# A minibinder against a Micrococcales SPOR domain-containing protein

The starting design is a helical minibinder of 89 residues that lays its first and third helices across the strands and an adjoining loop of the target, a SPOR domain-containing protein from Micrococcales. All structures and binding changes here are computed predictions, with nothing measured at the bench.

Target sequence, possibly one domain of the protein: MTMTTPKRSTEASLARSSIQWTIVQAGLWVGKANGEFAGMIEAHGDAGFSATTHRAKYLGSFPTVEAAKASFER

Starting design: LSIILRRLIKKVKKIVKKAFKVLRNSSATAKEVKRVLKLIEEEKKVVRKELEREERKGEDKEAIRIARRLLQKLEYHESAVKLIFADIL

This is the structural model for those sequences.
Amino acid sequence: MTMTTPKRSTEASLARSSIQWTIVQAGLWVGKANGEFAGMIEAHGDAGFSATTHRAKYLGSFPTVEAAKASFER
Amino acid sequence: LSIILRRLIKKVKKIVKKAFKVLRNSSATAKEVKRVLKLIEEEKKVVRKELEREERKGEDKEAIRIARRLLQKLEYHESAVKLIFADIL
Repeated sequence: MTMTTPKRSTEASLARSSIQWTIVQAGLWVGKANGEFAGMIEAHGDAGFSATTHRAKYLGSFPTVEAAKASFER
Repeated sequence: LSIILRRLIKKVKKIVKKAFKVLRNSSATAKEVKRVLKLIEEEKKVVRKELEREERKGEDKEAIRIARRLLQKLEYHESAVKLIFADIL
């Protein structure tokens, strides 16, 4: 047993997937990275899910929230 | 598209831009945050009043759709600001 932390690659993987997403209300996800606002995802019904960065850059509209979240990793 | 809705669209866009400036400023003061929340709250009242007027008429489905989307955008940004700055509000 490691005496401090697990030796899995989870810490490196978490660093690469740094945005933590919170459902703030139905249809709204807010992303935080290192405690700072990273962007938001808005549901628009049939139009899908829009993704906007912290600099107000529109990343696109996506068919699922998972695809919208993934758009921030590019 | 009515003159009223065109003005609301422009005003909501300006408020959303102000909300993003505050959101990306990790050093925003409580005063700056409360100012943008007040702007959002005031504009929500205006948009809600216009939405209710259009819904009562029921004649212009595009106007109703636009007003609903403006209100939702204001509500979303209000909620985001409150979440991000909960510790200083």

On binder helix 1, F20 rests against target F37, M40, T52, H54 and A56, and L23 also leans on target F37. S26, in the following loop, meets target E36. On helix 3, K73 forms a salt bridge with target E42, Y76 lies over target Q25, G27, L28 and E42, and H77 contacts target M40. Farther along, S79 hydrogen-bonds to target Q25, while L83 and I84 together cover target T22, V30, K32 and F37.

Each mutant is built on and compared with the working design, the best one so far.

## Helix 3 across the target's strands

The first mutant, R24V with A80W, comes out far behind in the prediction. Originally, R24 grazes target F37, H54 and R55, and A80 grazes target L28 and V30. The mutant has no reliable pose. Tryptophan may be too bulky to fit against the strands, but the two swaps cannot be separated.

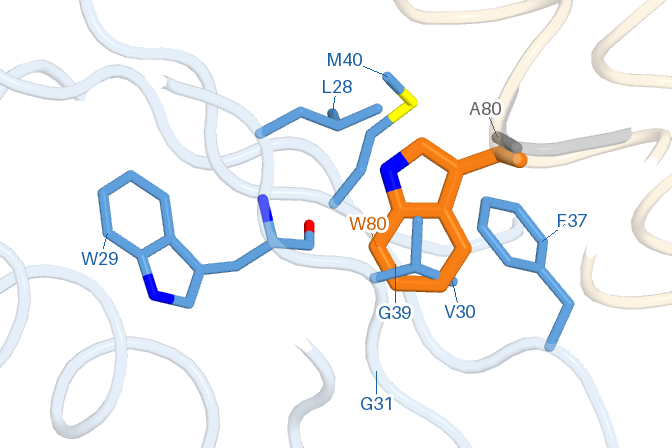
A80W, overlaid on the earlier pose near target L28, V30, F37 and M40, with the old side chain gray, the new one orange and target residues blue. These views use one predicted model apiece and draw its polar contacts as dashes; some don't hold up in repeat predictions, and the text doesn't count them.

Pairing S79W with L83I is predicted to be strongly deleterious. The binder can no longer be placed with confidence, so its new contacts are unknown. Replacing the small serine may cost the hydrogen bond to target Q25, and isoleucine may fit target T22 and V30 less well than leucine.

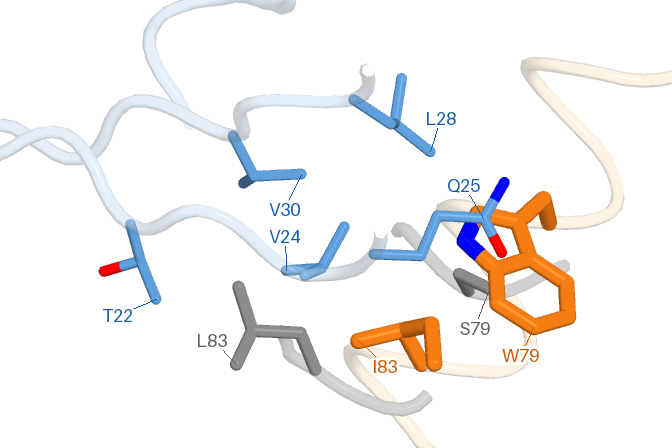
S79W and L83I beside target T22, V24, Q25 and V30.

I66V with Y76N comes out far ahead in the prediction, and both swaps enter the working design. Binder position 66 has no stable target contact before or after. Asparagine at 76 gives up tyrosine's hydrogen bond to the backbone of target G27, but bonds to target Q25 and E42 while staying against L28. A compact amide that both donates and accepts hydrogen bonds plausibly suits this polar pair, although Y76N is not tested alone.

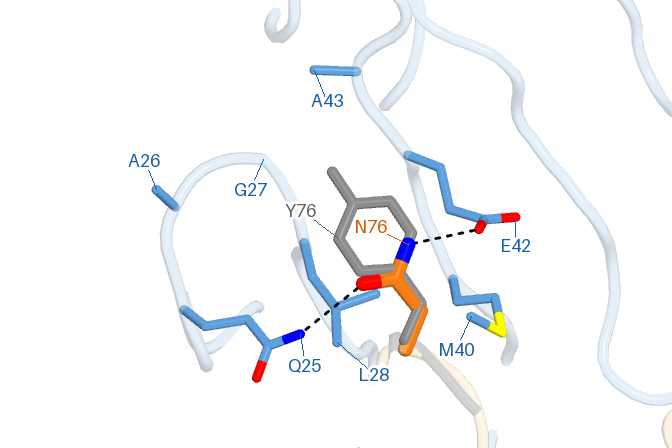
Y76N among target Q25, G27, L28 and E42.

## Around target F37, M40 and E42

The prediction puts L23Y with N76E far behind. Tyrosine at 23 keeps target F37 and reaches M40, while glutamate at 76 loses both hydrogen bonds and brings a negative charge close to target E42. Repulsion is a likely contributor. The tyrosine may also matter, since binder F20 and S26 lose target H54 and E36, respectively.

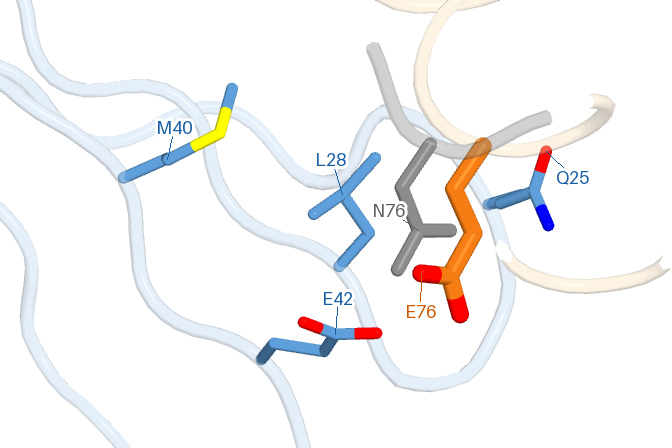
N76E near target Q25, L28 and E42.

R24E with I84M is predicted to be neutral and is not kept. Binder position 24 still only skims target H54 and R55 despite the charge reversal. Methionine preserves isoleucine's contacts with target V30, K32 and F37 and adds E36, suggesting that either hydrophobic side chain can serve.

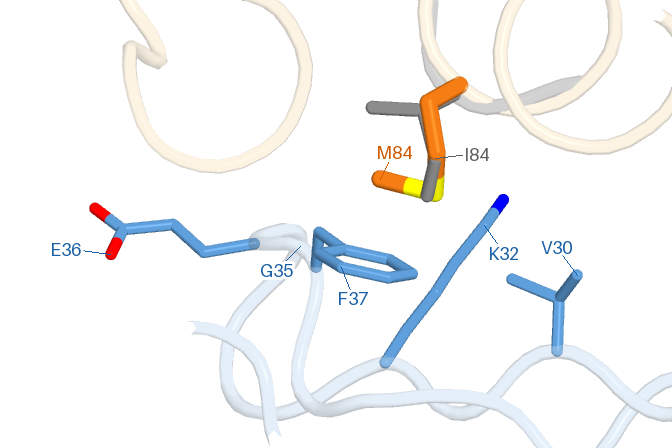
I84M against target V30, K32, E36 and F37.

Together, N76L and H77Y are predicted to be highly deleterious. Tyrosine lies against target M40 much as histidine does, though binder F20 loses that residue. Leucine at 76 contacts target L28 and M40 but cannot hydrogen-bond to Q25 or E42 through its side chain, which may explain the setback.

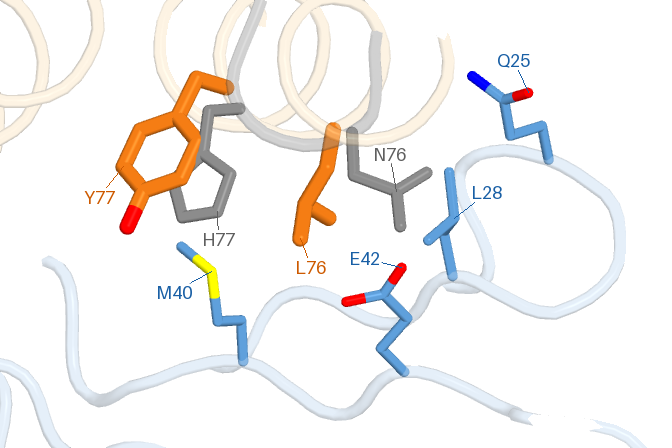
N76L and H77Y with target Q25, L28, M40 and E42.

The mutant carrying L23Y and K73R falls far behind in the prediction. Tyrosine again spans target F37 and M40, and arginine only brushes target E42, where lysine makes a salt bridge. Binder S26 and I84 lose target E36 and K32, respectively. Both L23Y mutants fare badly and lose the same loop contact, casting suspicion on the tyrosine without isolating it.

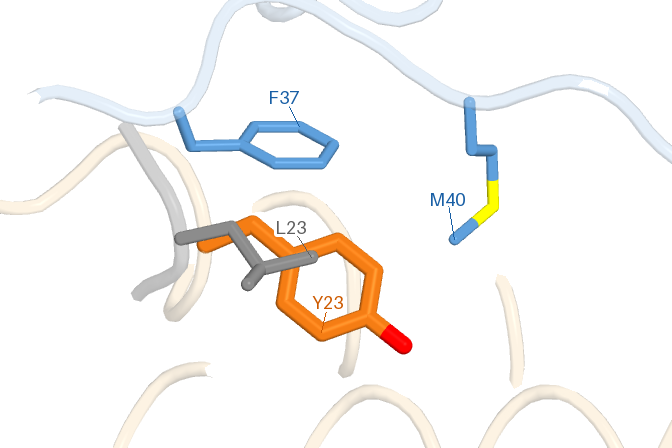
L23Y beside target F37 and M40.

## Helix 1 and its neighbors

L23V with R24W is predicted to be strongly deleterious. Leucine's contact with target F37 and arginine's glancing contact with the target loop give way to an uncertain pose, so there are no new contacts to explain the result.

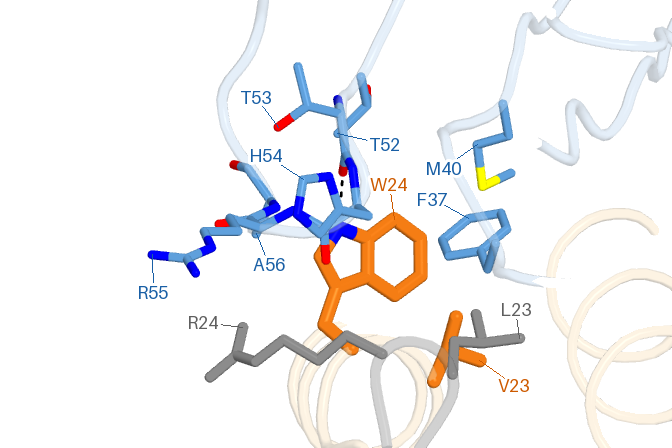
L23V and R24W near target F37, H54 and R55.

Combining L23I and H77N leaves the mutant far behind in the prediction. Isoleucine still meets target F37, whereas asparagine largely withdraws from target M40. Binder R69 gains a hydrogen bond to target H44, but binder S26 and I84 again lose target E36 and K32. Branching near the backbone at 23 may shift how the binder sits, though the contacts do not settle the cause.

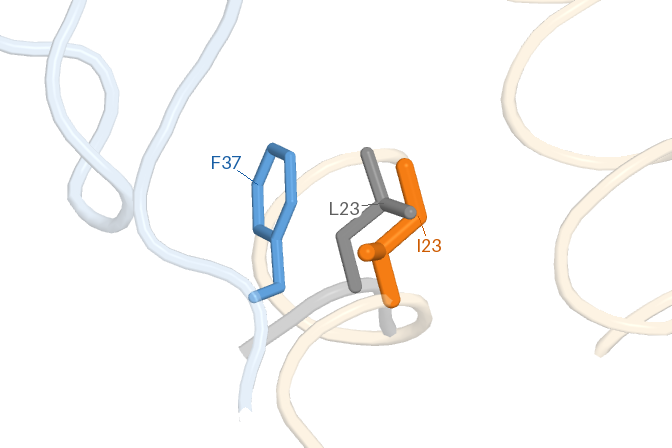
L23I against target F37.

For F20V with A80L, the predicted effect is severely deleterious, and no dependable pose emerges. Leucine adds bulk where alanine just reaches target V30. Valine is much smaller than the phenylalanine that spans target F37, M40, T52, H54 and A56, so losing that broad contact is a plausible cause.

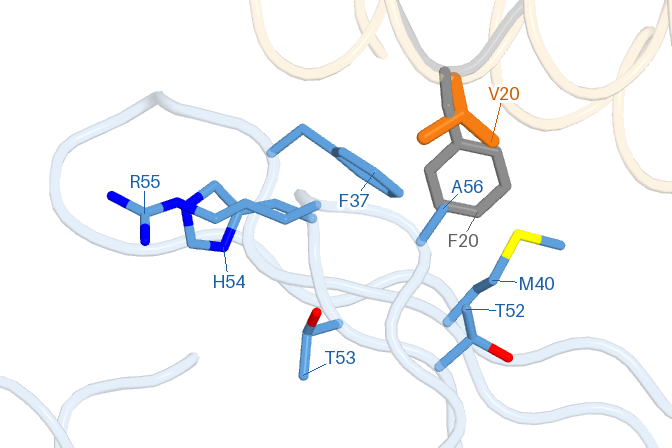
F20V, overlaid on the earlier pose, among target F37, M40, T52, H54 and A56.

## The target's T22 patch and H54 loop

H77N with L83Y is predicted to be beneficial, and both swaps join the working design. Tyrosine retains leucine's contacts with target T22 and V30, extends to V24 and K32, and hydrogen-bonds to T22. Asparagine again loosens the contact with target M40, while binder R24 settles against target H54. The ring's wider coverage is the likelier source of the gain. Since H77N is acceptable here, L23I also becomes the main suspect in the earlier pairing.

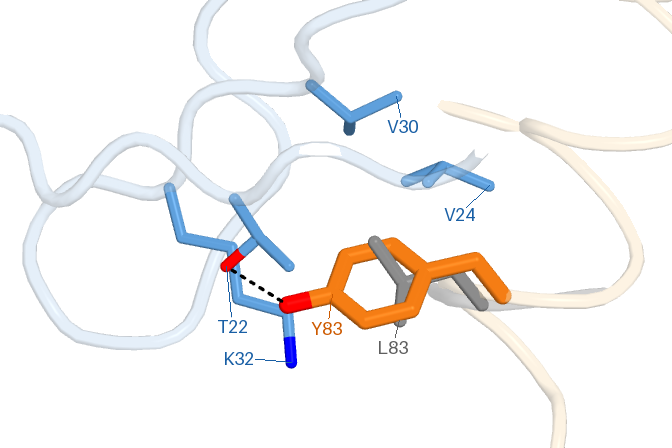
L83Y over target T22, V24, V30 and K32.

R24Q with S26T comes out level in the prediction and is set aside. Glutamine trades arginine's packing against target H54 for a hydrogen bond to its backbone, and threonine meets target E36 as serine does.

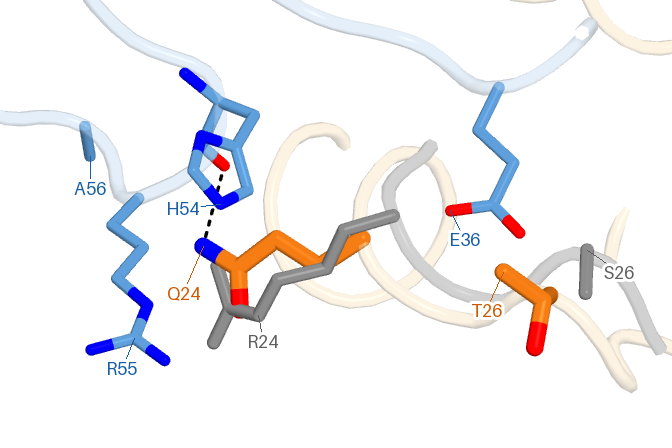
R24Q and S26T beside target E36, H54 and R55.

The prediction is neutral for L23K with Y83F, leaving the working design unchanged. Lysine keeps target F37 and adds M40, perhaps using its flexible hydrocarbon stem. Phenylalanine still covers target T22, V24 and V30 but loses K32 and the hydrogen bond, suggesting that the ring matters more than the hydroxyl. Binder K73 also loses its salt bridge, with no evident net cost.

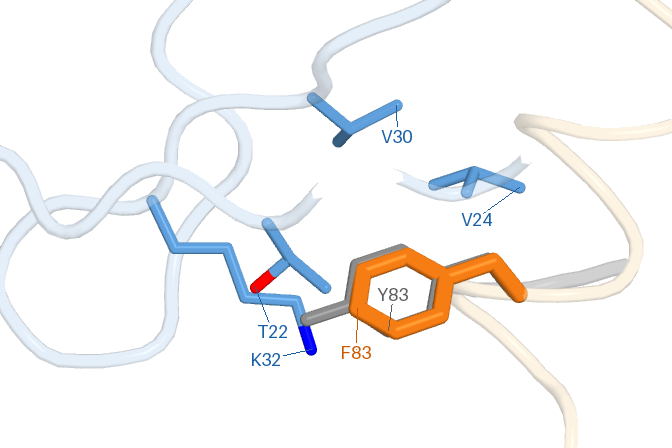
Y83F with target T22, V24, V30 and K32.

R24Q with N77V lands neither ahead nor behind in the prediction and is not adopted. This time glutamine only skims target H54 and R55. Valine, like asparagine, hardly reaches target M40, so close packing at either position seems dispensable.

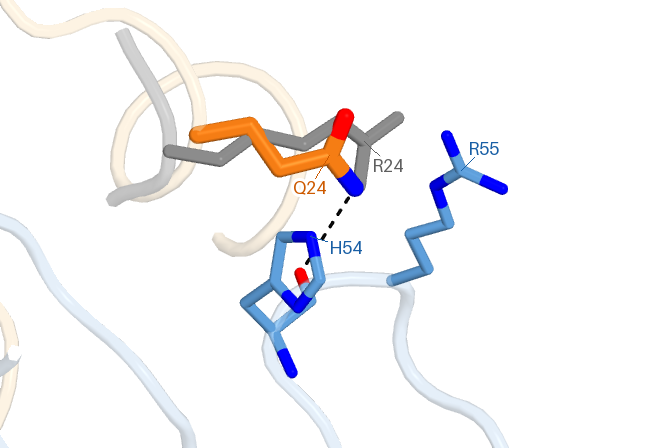
R24Q near target H54 and R55.

## Helix 2 and the middle of helix 3

The binder swaps E42K and E75Q are predicted to be neutral and are not carried forward. Binder position 42, on helix 2, makes no lasting target contact with either charge, and position 75 stays at the fringe of target Q25.

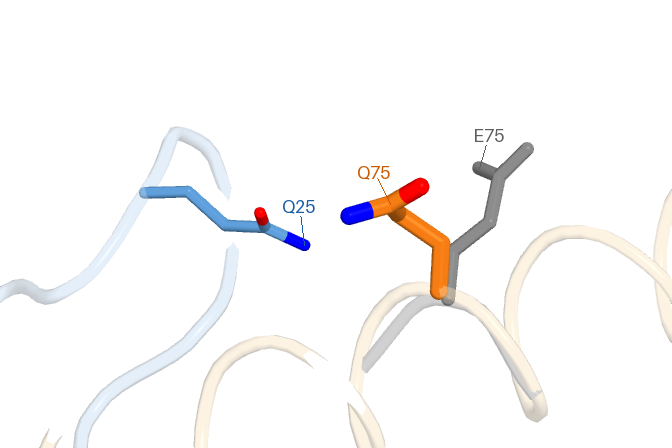
E75Q beside target Q25.

K73N with A80L comes out about even in the prediction, so the working design stands. Asparagine replaces the salt bridge to target E42 with a hydrogen bond. Leucine presses against target V30, F37 and M40 where alanine makes only light contact, but binder Y83 loses target T22 and K32, so gains and losses may cancel. Tolerance of A80L here points toward F20V in the earlier pairing, although the backgrounds differ.

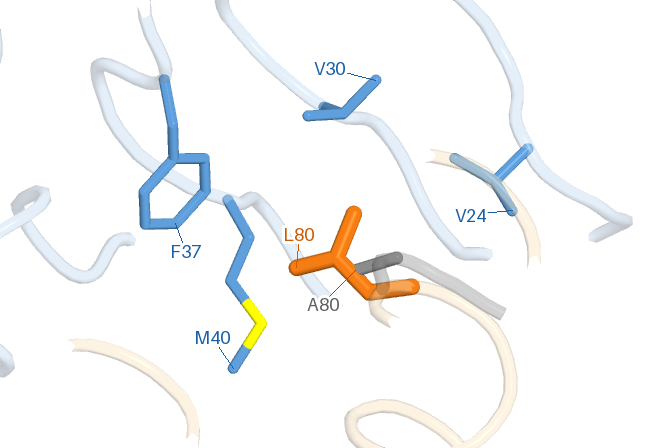
A80L among target V24, V30, F37 and M40.

## The interface as a whole

The best design carries I66V, Y76N, H77N and L83Y. It comes out far ahead of the start in the prediction, with a confidently modelled interface.

Final design: LSIILRRLIKKVKKIVKKAFKVLRNSSATAKEVKRVLKLIEEEKKVVRKELEREERKGEDKEAIRVARRLLQKLENNESAVKYIFADIL

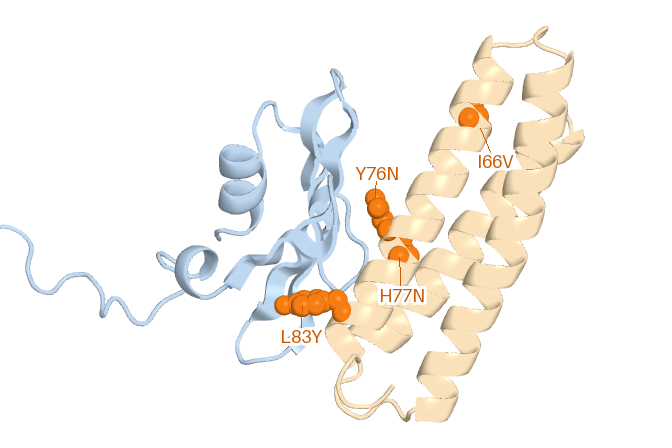
The final complex, with the target pale blue, the binder pale orange and side chains that differ from the start as orange spheres.

The predictions favor a binder with two aromatic anchors and a small polar one: F20 between target F37, M40 and the H54 loop, tyrosine or phenylalanine at 83 over target T22, V24 and V30, and N76 bridging target Q25 and E42. Supporting these are leucine or lysine at 23, serine at 79, and isoleucine or methionine at 84. Binder positions 24, 26, 42, 73, 75 and 77 each accept some variation.

Because all swaps come in pairs, the things to avoid are inferences. The predictions disfavor an acidic or purely hydrophobic side chain at 76, a small one at 20, tyrosine or a beta-branched residue at 23, and tryptophan at 24, 79 or 80.